# Designing a minibinder against a pyridoxamine 5'-phosphate oxidase family protein

How can a binder cover greasy side chains while satisfying the charges beside them? This site, on a gammaproteobacterial protein of the pyridoxamine 5'-phosphate oxidase family, posed that problem by setting tryptophans and leucines among arginines, a glutamate and exposed backbone. All structures and binding changes here were predictions, not measurements.

Target sequence: MNLSKTSAWTESDVRSFLASSTIPMRIATNTASYPTLCSVWYLFDEQQGDLLCVSHEKSQLVSDLMANQKCSFEIAPNDPPYYGVRGKAVVTLSKDKALETLTTLMPRYLGGTESRLAKWLIGRSDEEYVLRLKPVQVTSWDYRERMS

Starting binder, 94 residues: GKEFLKEILKFIEELDFSDFPFEIIEAVLDIFKNLLKKTSDKASQEELLKVFKKFVEQFVEYVRHNGRNSPKYYKKLEEAFDIFEDIKEKIKKN

The predicted pose of the binder on its target:
Amino acid sequence: MNLSKTSAWTESDVRSFLASSTIPMRIATNTASYPTLCSVWYLFDEQQGDLLCVSHEKSQLVSDLMANQKCSFEIAPNDPPYYGVRGKAVVTLSKDKALETLTTLMPRYLGGTESRLAKWLIGRSDEEYVLRLKPVQVTSWDYRERMS
Amino acid sequence: GKEFLKEILKFIEELDFSDFPFEIIEAVLDIFKNLLKKTSDKASQEELLKVFKKFVEQFVEYVRHNGRNSPKYYKKLEEAFDIFEDIKEKIKKN
């Protein structure tokens, strides 16, 4: 992991946060005009050090990343005290393992696979891309001690 | 009628993922609840299902990509799934 010199957390702390957090990841994508922001449910591939999410094949997110695989990302709560992880990544898109990735995400964000929303997403998994974010630069901040 | 469904379909097709305010969601759900009550023939019910399914698809994308864990959006999505099932049941009985 290419961790910035000003990172508040060590690589071990960053990896632990990414593995345990269920705060949705924000992704900034490039376009020919203004950049686009959206949120995604994510999971951390601890073996590879990569972030995984899924998105529908017709989504703006997939369209943007097909045209330009570079993105920025952030995982942080909205409310004080402020802390989190931010970085830059290159994305690979594949339909392989979309069902498996969705099925892993459902317990993290929806409490399991039995809700109607979870069944809806799983039922259309052949229309979903897995987006693998490979971080090229990562940093963290933690103002909880300063703001308490 | 059919003309009104065509206007709703055009509206749904023009929605983008980032512009799905709560008031629009409420209005669309109310419209579909009323259309379901007034629709008795199978062909109209099947067209209603088709148009509403497109709305549910857009709503699902909005919920999953906007990062807010707002209970009111999840509750409205449950209402949308209820309406979707109600339309399917009405077609089945027809």

The binder engaged through helices 3 and 4. Each step was compared with the parent sequence, the best design up to that point.

## Step 1: V60W+E85Y

This pair was expected to reduce affinity sharply. Binder Val60 had nestled against target Leu117, Trp120 and Leu121. Tryptophan also reached target Trp41, but binder Val56 and Arg64 lost hydrophobic contacts, suggesting crowding. Tyr85 leaned on target Arg116, which Glu85 had only grazed.

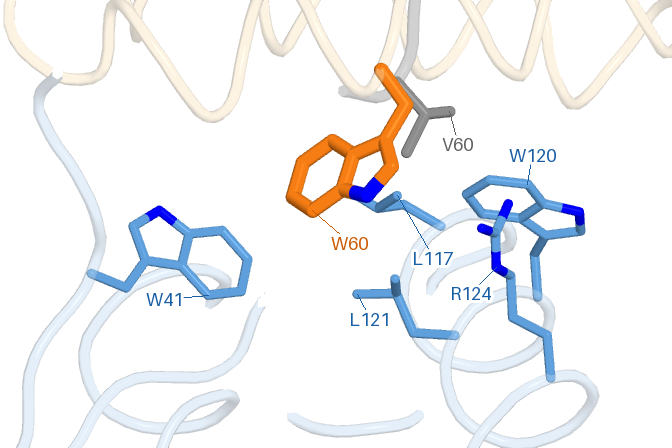
V60W beside target Trp41, Leu117, Trp120 and Leu121, with the old side chain gray, the new orange and target residues blue. Each close-up shows one of several predicted models, with close polar atoms joined by dashes; some don't hold up in repeat predictions, and the text doesn't count them.

## Step 2: G67L+D82Q

These substitutions were predicted to be tolerated, without gain. Leucine in the binder's loop met target Pro24 and Ser39 through Trp41, a patch glycine had scarcely reached. On helix 4, Gln82 replaced a salt bridge to target Arg116 with a hydrogen bond. The effects may have canceled.

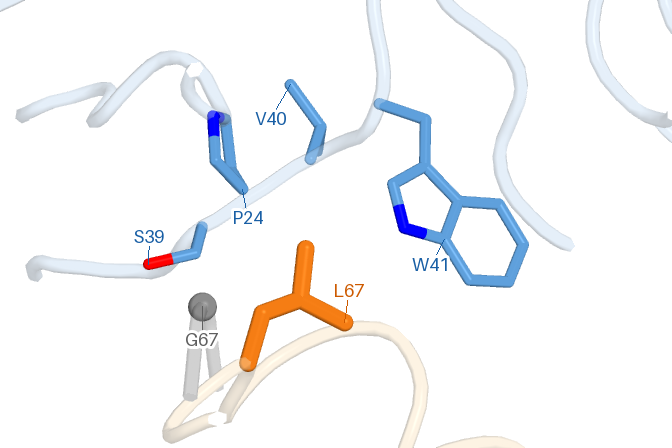
G67L with target Pro24, Ser39, Val40 and Trp41.

## Step 3: F81Y

Adding this hydroxyl was predicted to be damaging. Either ring on binder helix 4 lay against target Arg116, Leu117 and Trp120, so the contacts offered no explanation. Burying a polar group may have been costly.

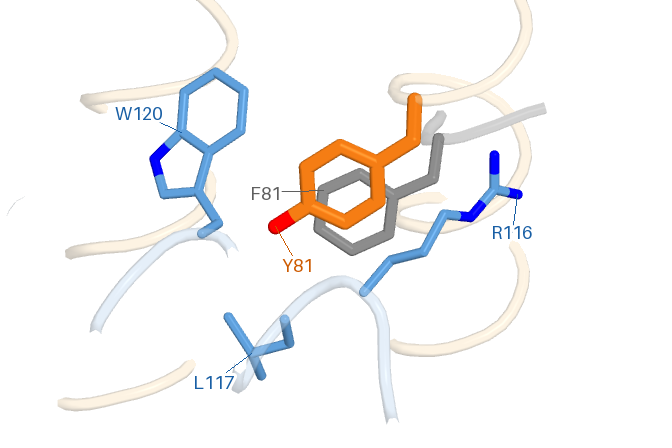
F81Y with target Arg116, Leu117 and Trp120.

## Step 4: E78Y+F81Q

A large loss of affinity was expected, and the complex could not be modeled reliably. The binder gave up both Glu78, a salt-bridge partner of target Arg116, and the Phe81 ring. Either loss could have been responsible.

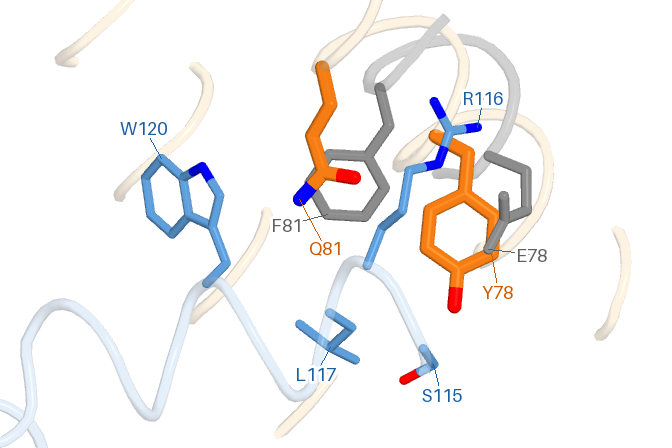
F81Q and E78Y near target Arg116, Leu117 and Trp120.

## Step 5: R64I+L77F

Together these were predicted to reduce affinity. Binder Arg64, on helix 3, had touched target Trp41 and Leu121, hydrogen-bonded to the Val54 backbone and paired with Glu128. Isoleucine kept only the nonpolar contacts, a plausible cause. Binder Phe77, like leucine, met target Leu117.

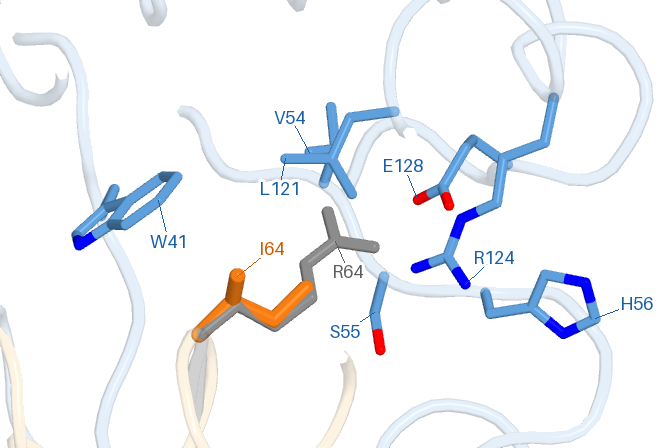
R64I among target Trp41, Val54, Leu121 and Glu128.

## Step 6: R64K

Lysine was predicted to be damaging. It retained the contacts with target Trp41, Leu121 and Glu128 but missed the Val54 backbone. Positive charge alone seemed insufficient, perhaps because arginine's longer, flat-ended side chain fitted better.

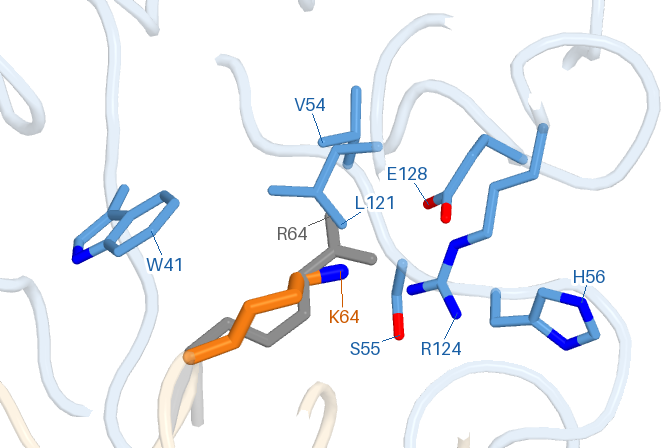
R64K among target Trp41, Val54, Leu121 and Glu128.

## Step 7: K53E

This charge reversal was expected to enhance affinity, and it entered the parent sequence. Lys53, on binder helix 3, had only brushed target Trp120. Glutamate formed a salt bridge with target Arg124, taking over from binder Glu61, while binder Arg64 no longer sat close to that like charge. Better charge matching probably explained the gain.

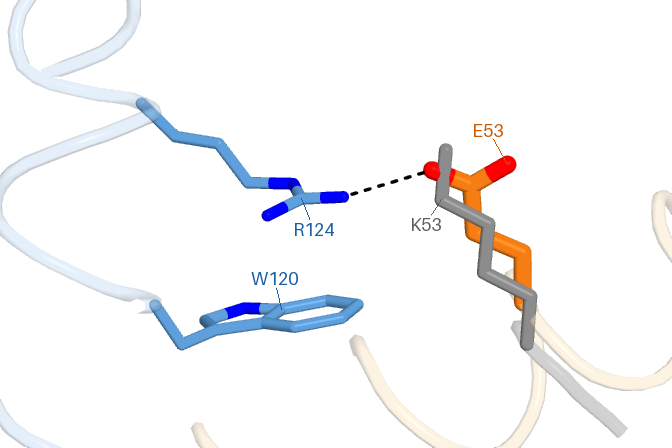
K53E with target Trp120 and Arg124.

## Step 8: R64P

The prediction for proline was severe damage. Of arginine's target partners, only Trp41 remained, and neighboring binder His65 lost hydrogen bonds to target Ser39 and Ser55. Proline lacks a backbone NH and may also have distorted helix 3.

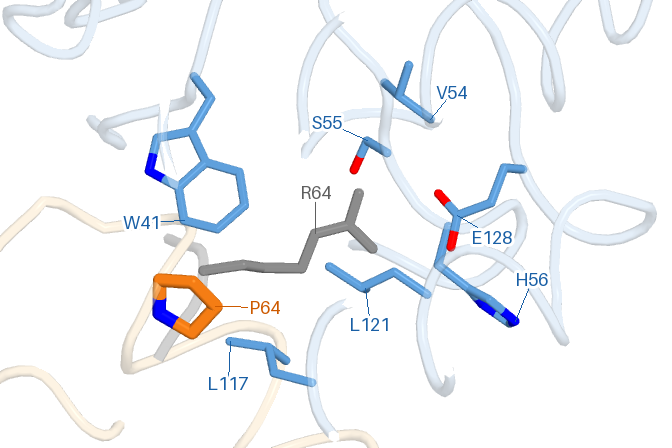
R64P near target Trp41, Val54, Leu121 and Glu128.

## Step 9: F84Y

Here a hydroxyl was predicted to be tolerated, and the parent sequence stayed unchanged. Both rings, on binder helix 4, rested against target Trp120, although binder His65 lost some hydrogen bonding. Position 84 seemed more accommodating than 81.

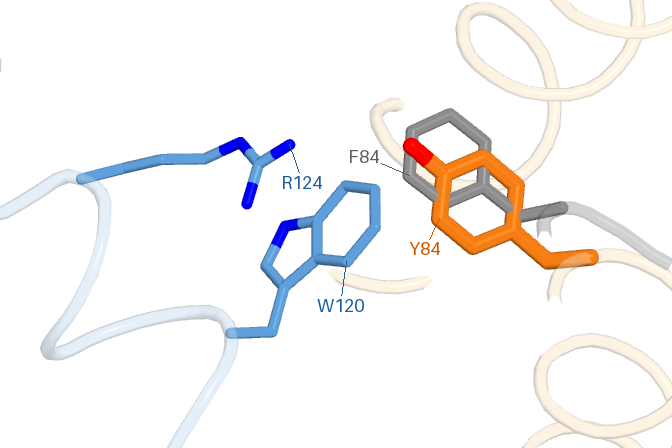
F84Y with target Trp120 and Arg124.

## Step 10: G1S+V56I+E57D

This trio was predicted to be advantageous and was carried forward. On helix 3, Ile56 preserved valine's contact with target Trp120. Asp57 hydrogen-bonded to Trp120 and formed a salt bridge with target Arg124, whereas glutamate had hardly engaged. Binder residue 1 stayed clear of the interface.

Binder Glu61 regained target Arg124 as Glu53 released it. Binder Arg64 lost its hydrogen bond to target Val54, so that bond appeared dispensable. No substitution could be credited individually.

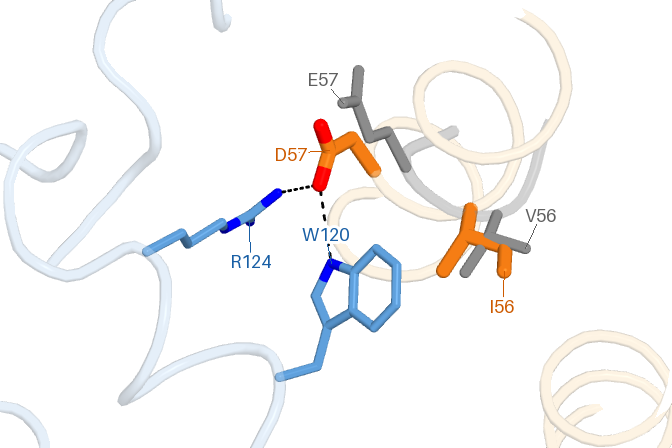
E57D and V56I with target Trp120 and Arg124.

## Step 11: H65Q

Expected affinity was essentially unchanged, so histidine stayed. Glutamine, on binder helix 3, kept the backbone pairing with target Ser39 and the hydrogen bond to Ser55. It lost the side-chain bond to Ser39 but touched target Cys38, apparently a fair exchange.

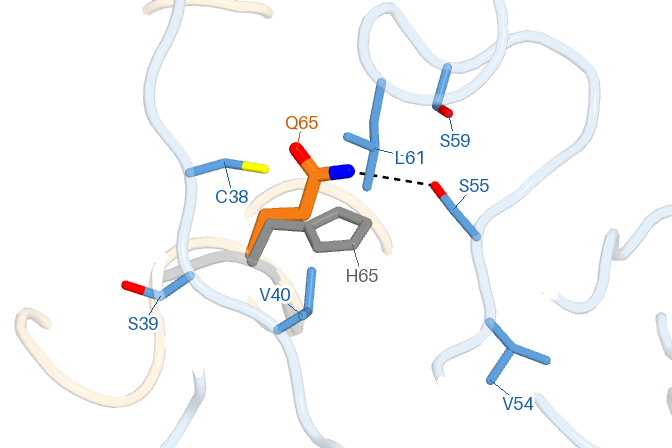
H65Q with target Cys38, Ser39 and Ser55.

## Step 12: R64M+H65T+F81D

Predicted affinity fell steeply. In the binder, Met64 could not pair with target Glu128, and Thr65 missed target Ser55. Asp81 gained salt bridges to target Arg116 and Lys119 and a hydrogen bond to Trp120, but gave up the ring's packing against Leu117 and Trp120. The new polar contacts apparently could not repay the combined losses.

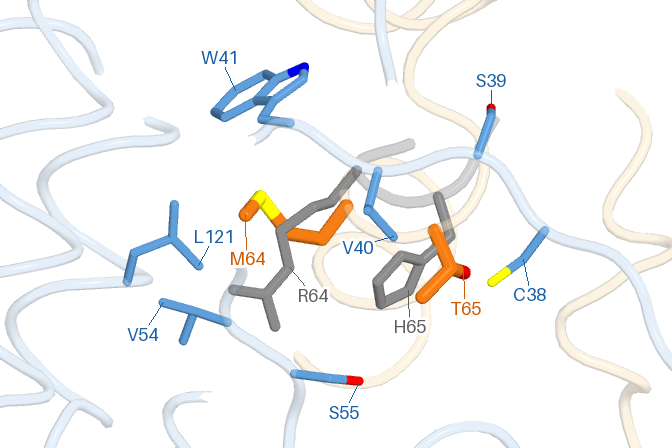
R64M and H65T near target Ser39, Trp41, Ser55 and Leu121.

## Step 13: V63F+R64H+F81P

This combination was predicted to be highly damaging, and no dependable binding geometry emerged. It enlarged binder Val63, which had skimmed target Leu117, removed Arg64 and replaced the Phe81 ring with a helix-breaking residue. Their effects could not be separated.

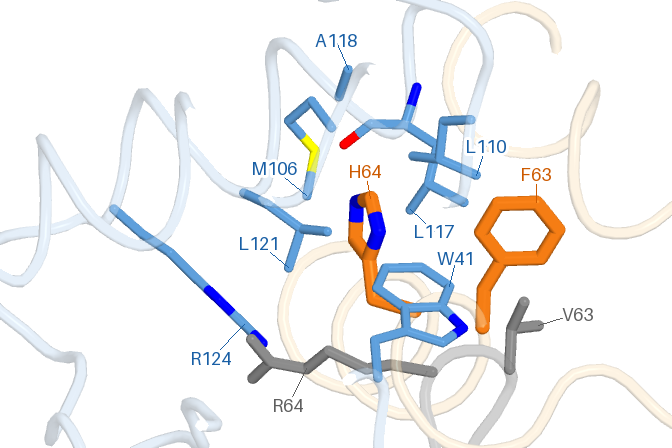
R64H and V63F, overlaid on the parent's pose, near target Trp41, Leu117 and Leu121.

## Step 14: D57E

Restoring glutamate was predicted to be tolerated, without displacing the parent sequence. Binder residue 57 lost its bonds to target Trp120 and Arg124, while binder Glu53 resumed pairing with Arg124. The acids seemed able to cover for one another, so Asp57 alone was unlikely to explain step 10.

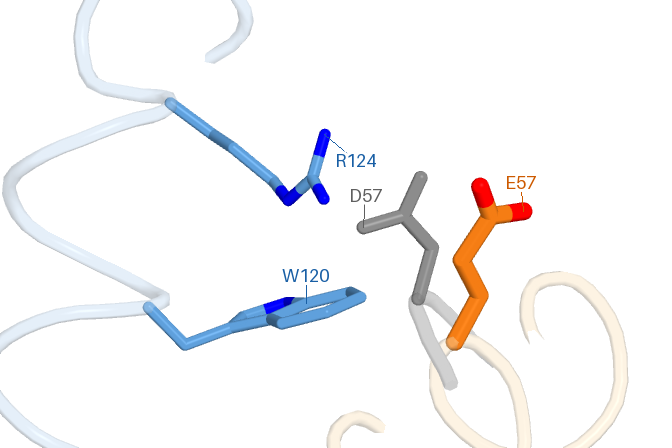
D57E with target Trp120 and Arg124.

## Step 15: E61D+R68Q+L77F

These substitutions were expected to reduce affinity greatly. The shorter Asp61, on binder helix 3, kept the salt bridge to target Arg124 but lost contact with His56. In the binder's loop, Gln68 traded a like-charge neighbor, target Arg26, for contact with Pro24. Binder Phe77 added contact with target Arg116, while Phe81 lost target Leu117, hinting at competition between the rings.

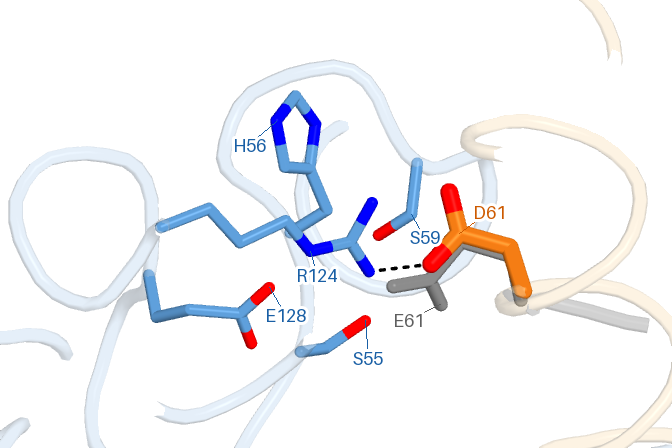
E61D with target His56, Arg124 and Glu128.

## Step 16: E61I+R64W

Heavy damage was predicted for this hydrophobic pair. Binder Trp64 retained target Trp41 and Leu121 and reached Leu102, Leu105 and Leu110, while Ile61 still touched target His56. However, their salt bridges to target Glu128 and Arg124, respectively, disappeared. Extra nonpolar contact seemed a poor replacement.

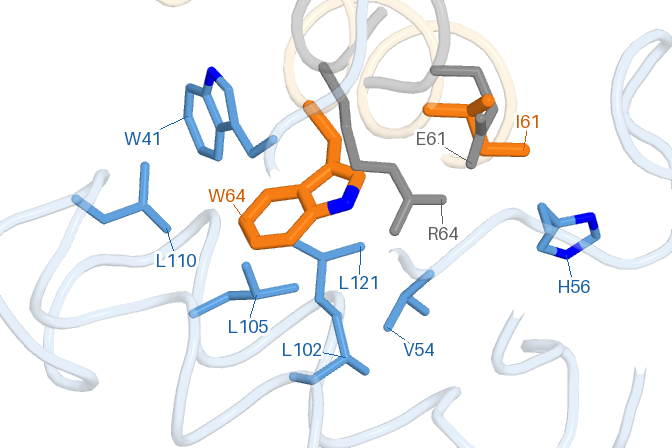
R64W and E61I near target Trp41, His56, Leu102 and Leu121.

## Step 17: Q58K+V63I

Enhanced affinity was expected, and both helix 3 substitutions were kept. Binder residue 58 made no lasting target contact in either form, and Ile63, like valine, merely grazed target Leu117. Elsewhere, binder Glu53 replaced Glu61 at target Arg124, and Arg64 met target Ser55. The direct contacts did not explain the gain.

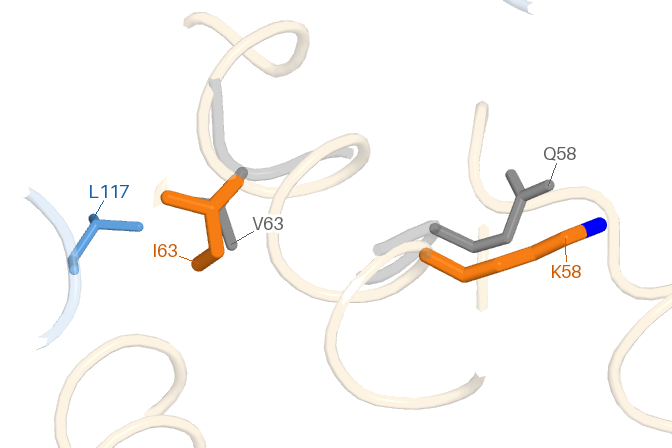
V63I and Q58K with target Leu117.

## The final design

The best design carried G1S+K53E+V56I+E57D+Q58K+V63I. It was predicted to bind far better than the starting binder, with a confidently modeled interface.

Final sequence: SKEFLKEILKFIEELDFSDFPFEIIEAVLDIFKNLLKKTSDKASQEELLKVFEKFIDKFVEYIRHNGRNSPKYYKKLEEAFDIFEDIKEKIKKN

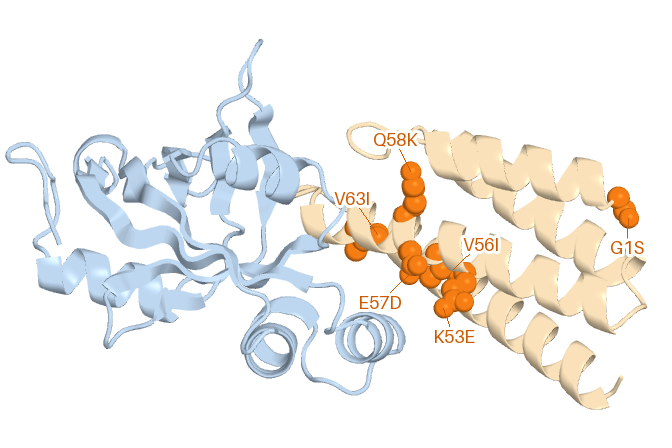
The final complex, with the target pale blue, the binder pale orange and side chains that differ from the start as orange spheres.

## What this target wants from a binder

The predictions favored nonpolar cover for target Leu117, Trp120 and Leu121, supplied by binder Ile56, Val60, Leu77, Phe81 and Phe84. Position 84 accepted tyrosine, but 81 preferred phenylalanine. Variants with larger aromatics at 60 or 77 fared worse, though always alongside other substitutions.

Around this core, the models favored acids at binder positions 53 and 57 near target Arg124, and retained Glu78 and Asp82 at target Arg116 and Glu61 at target His56. Binder position 64 called for arginine, which combined packing against target Trp41 and Leu121 with a salt bridge to Glu128. Every variant lacking it fared worse. At binder position 65, histidine or glutamine could bond to target Ser39 and Ser55.

The predictions argued against proline in the interface helices, polar replacements for Phe81, and trading charge pairs for hydrophobic bulk.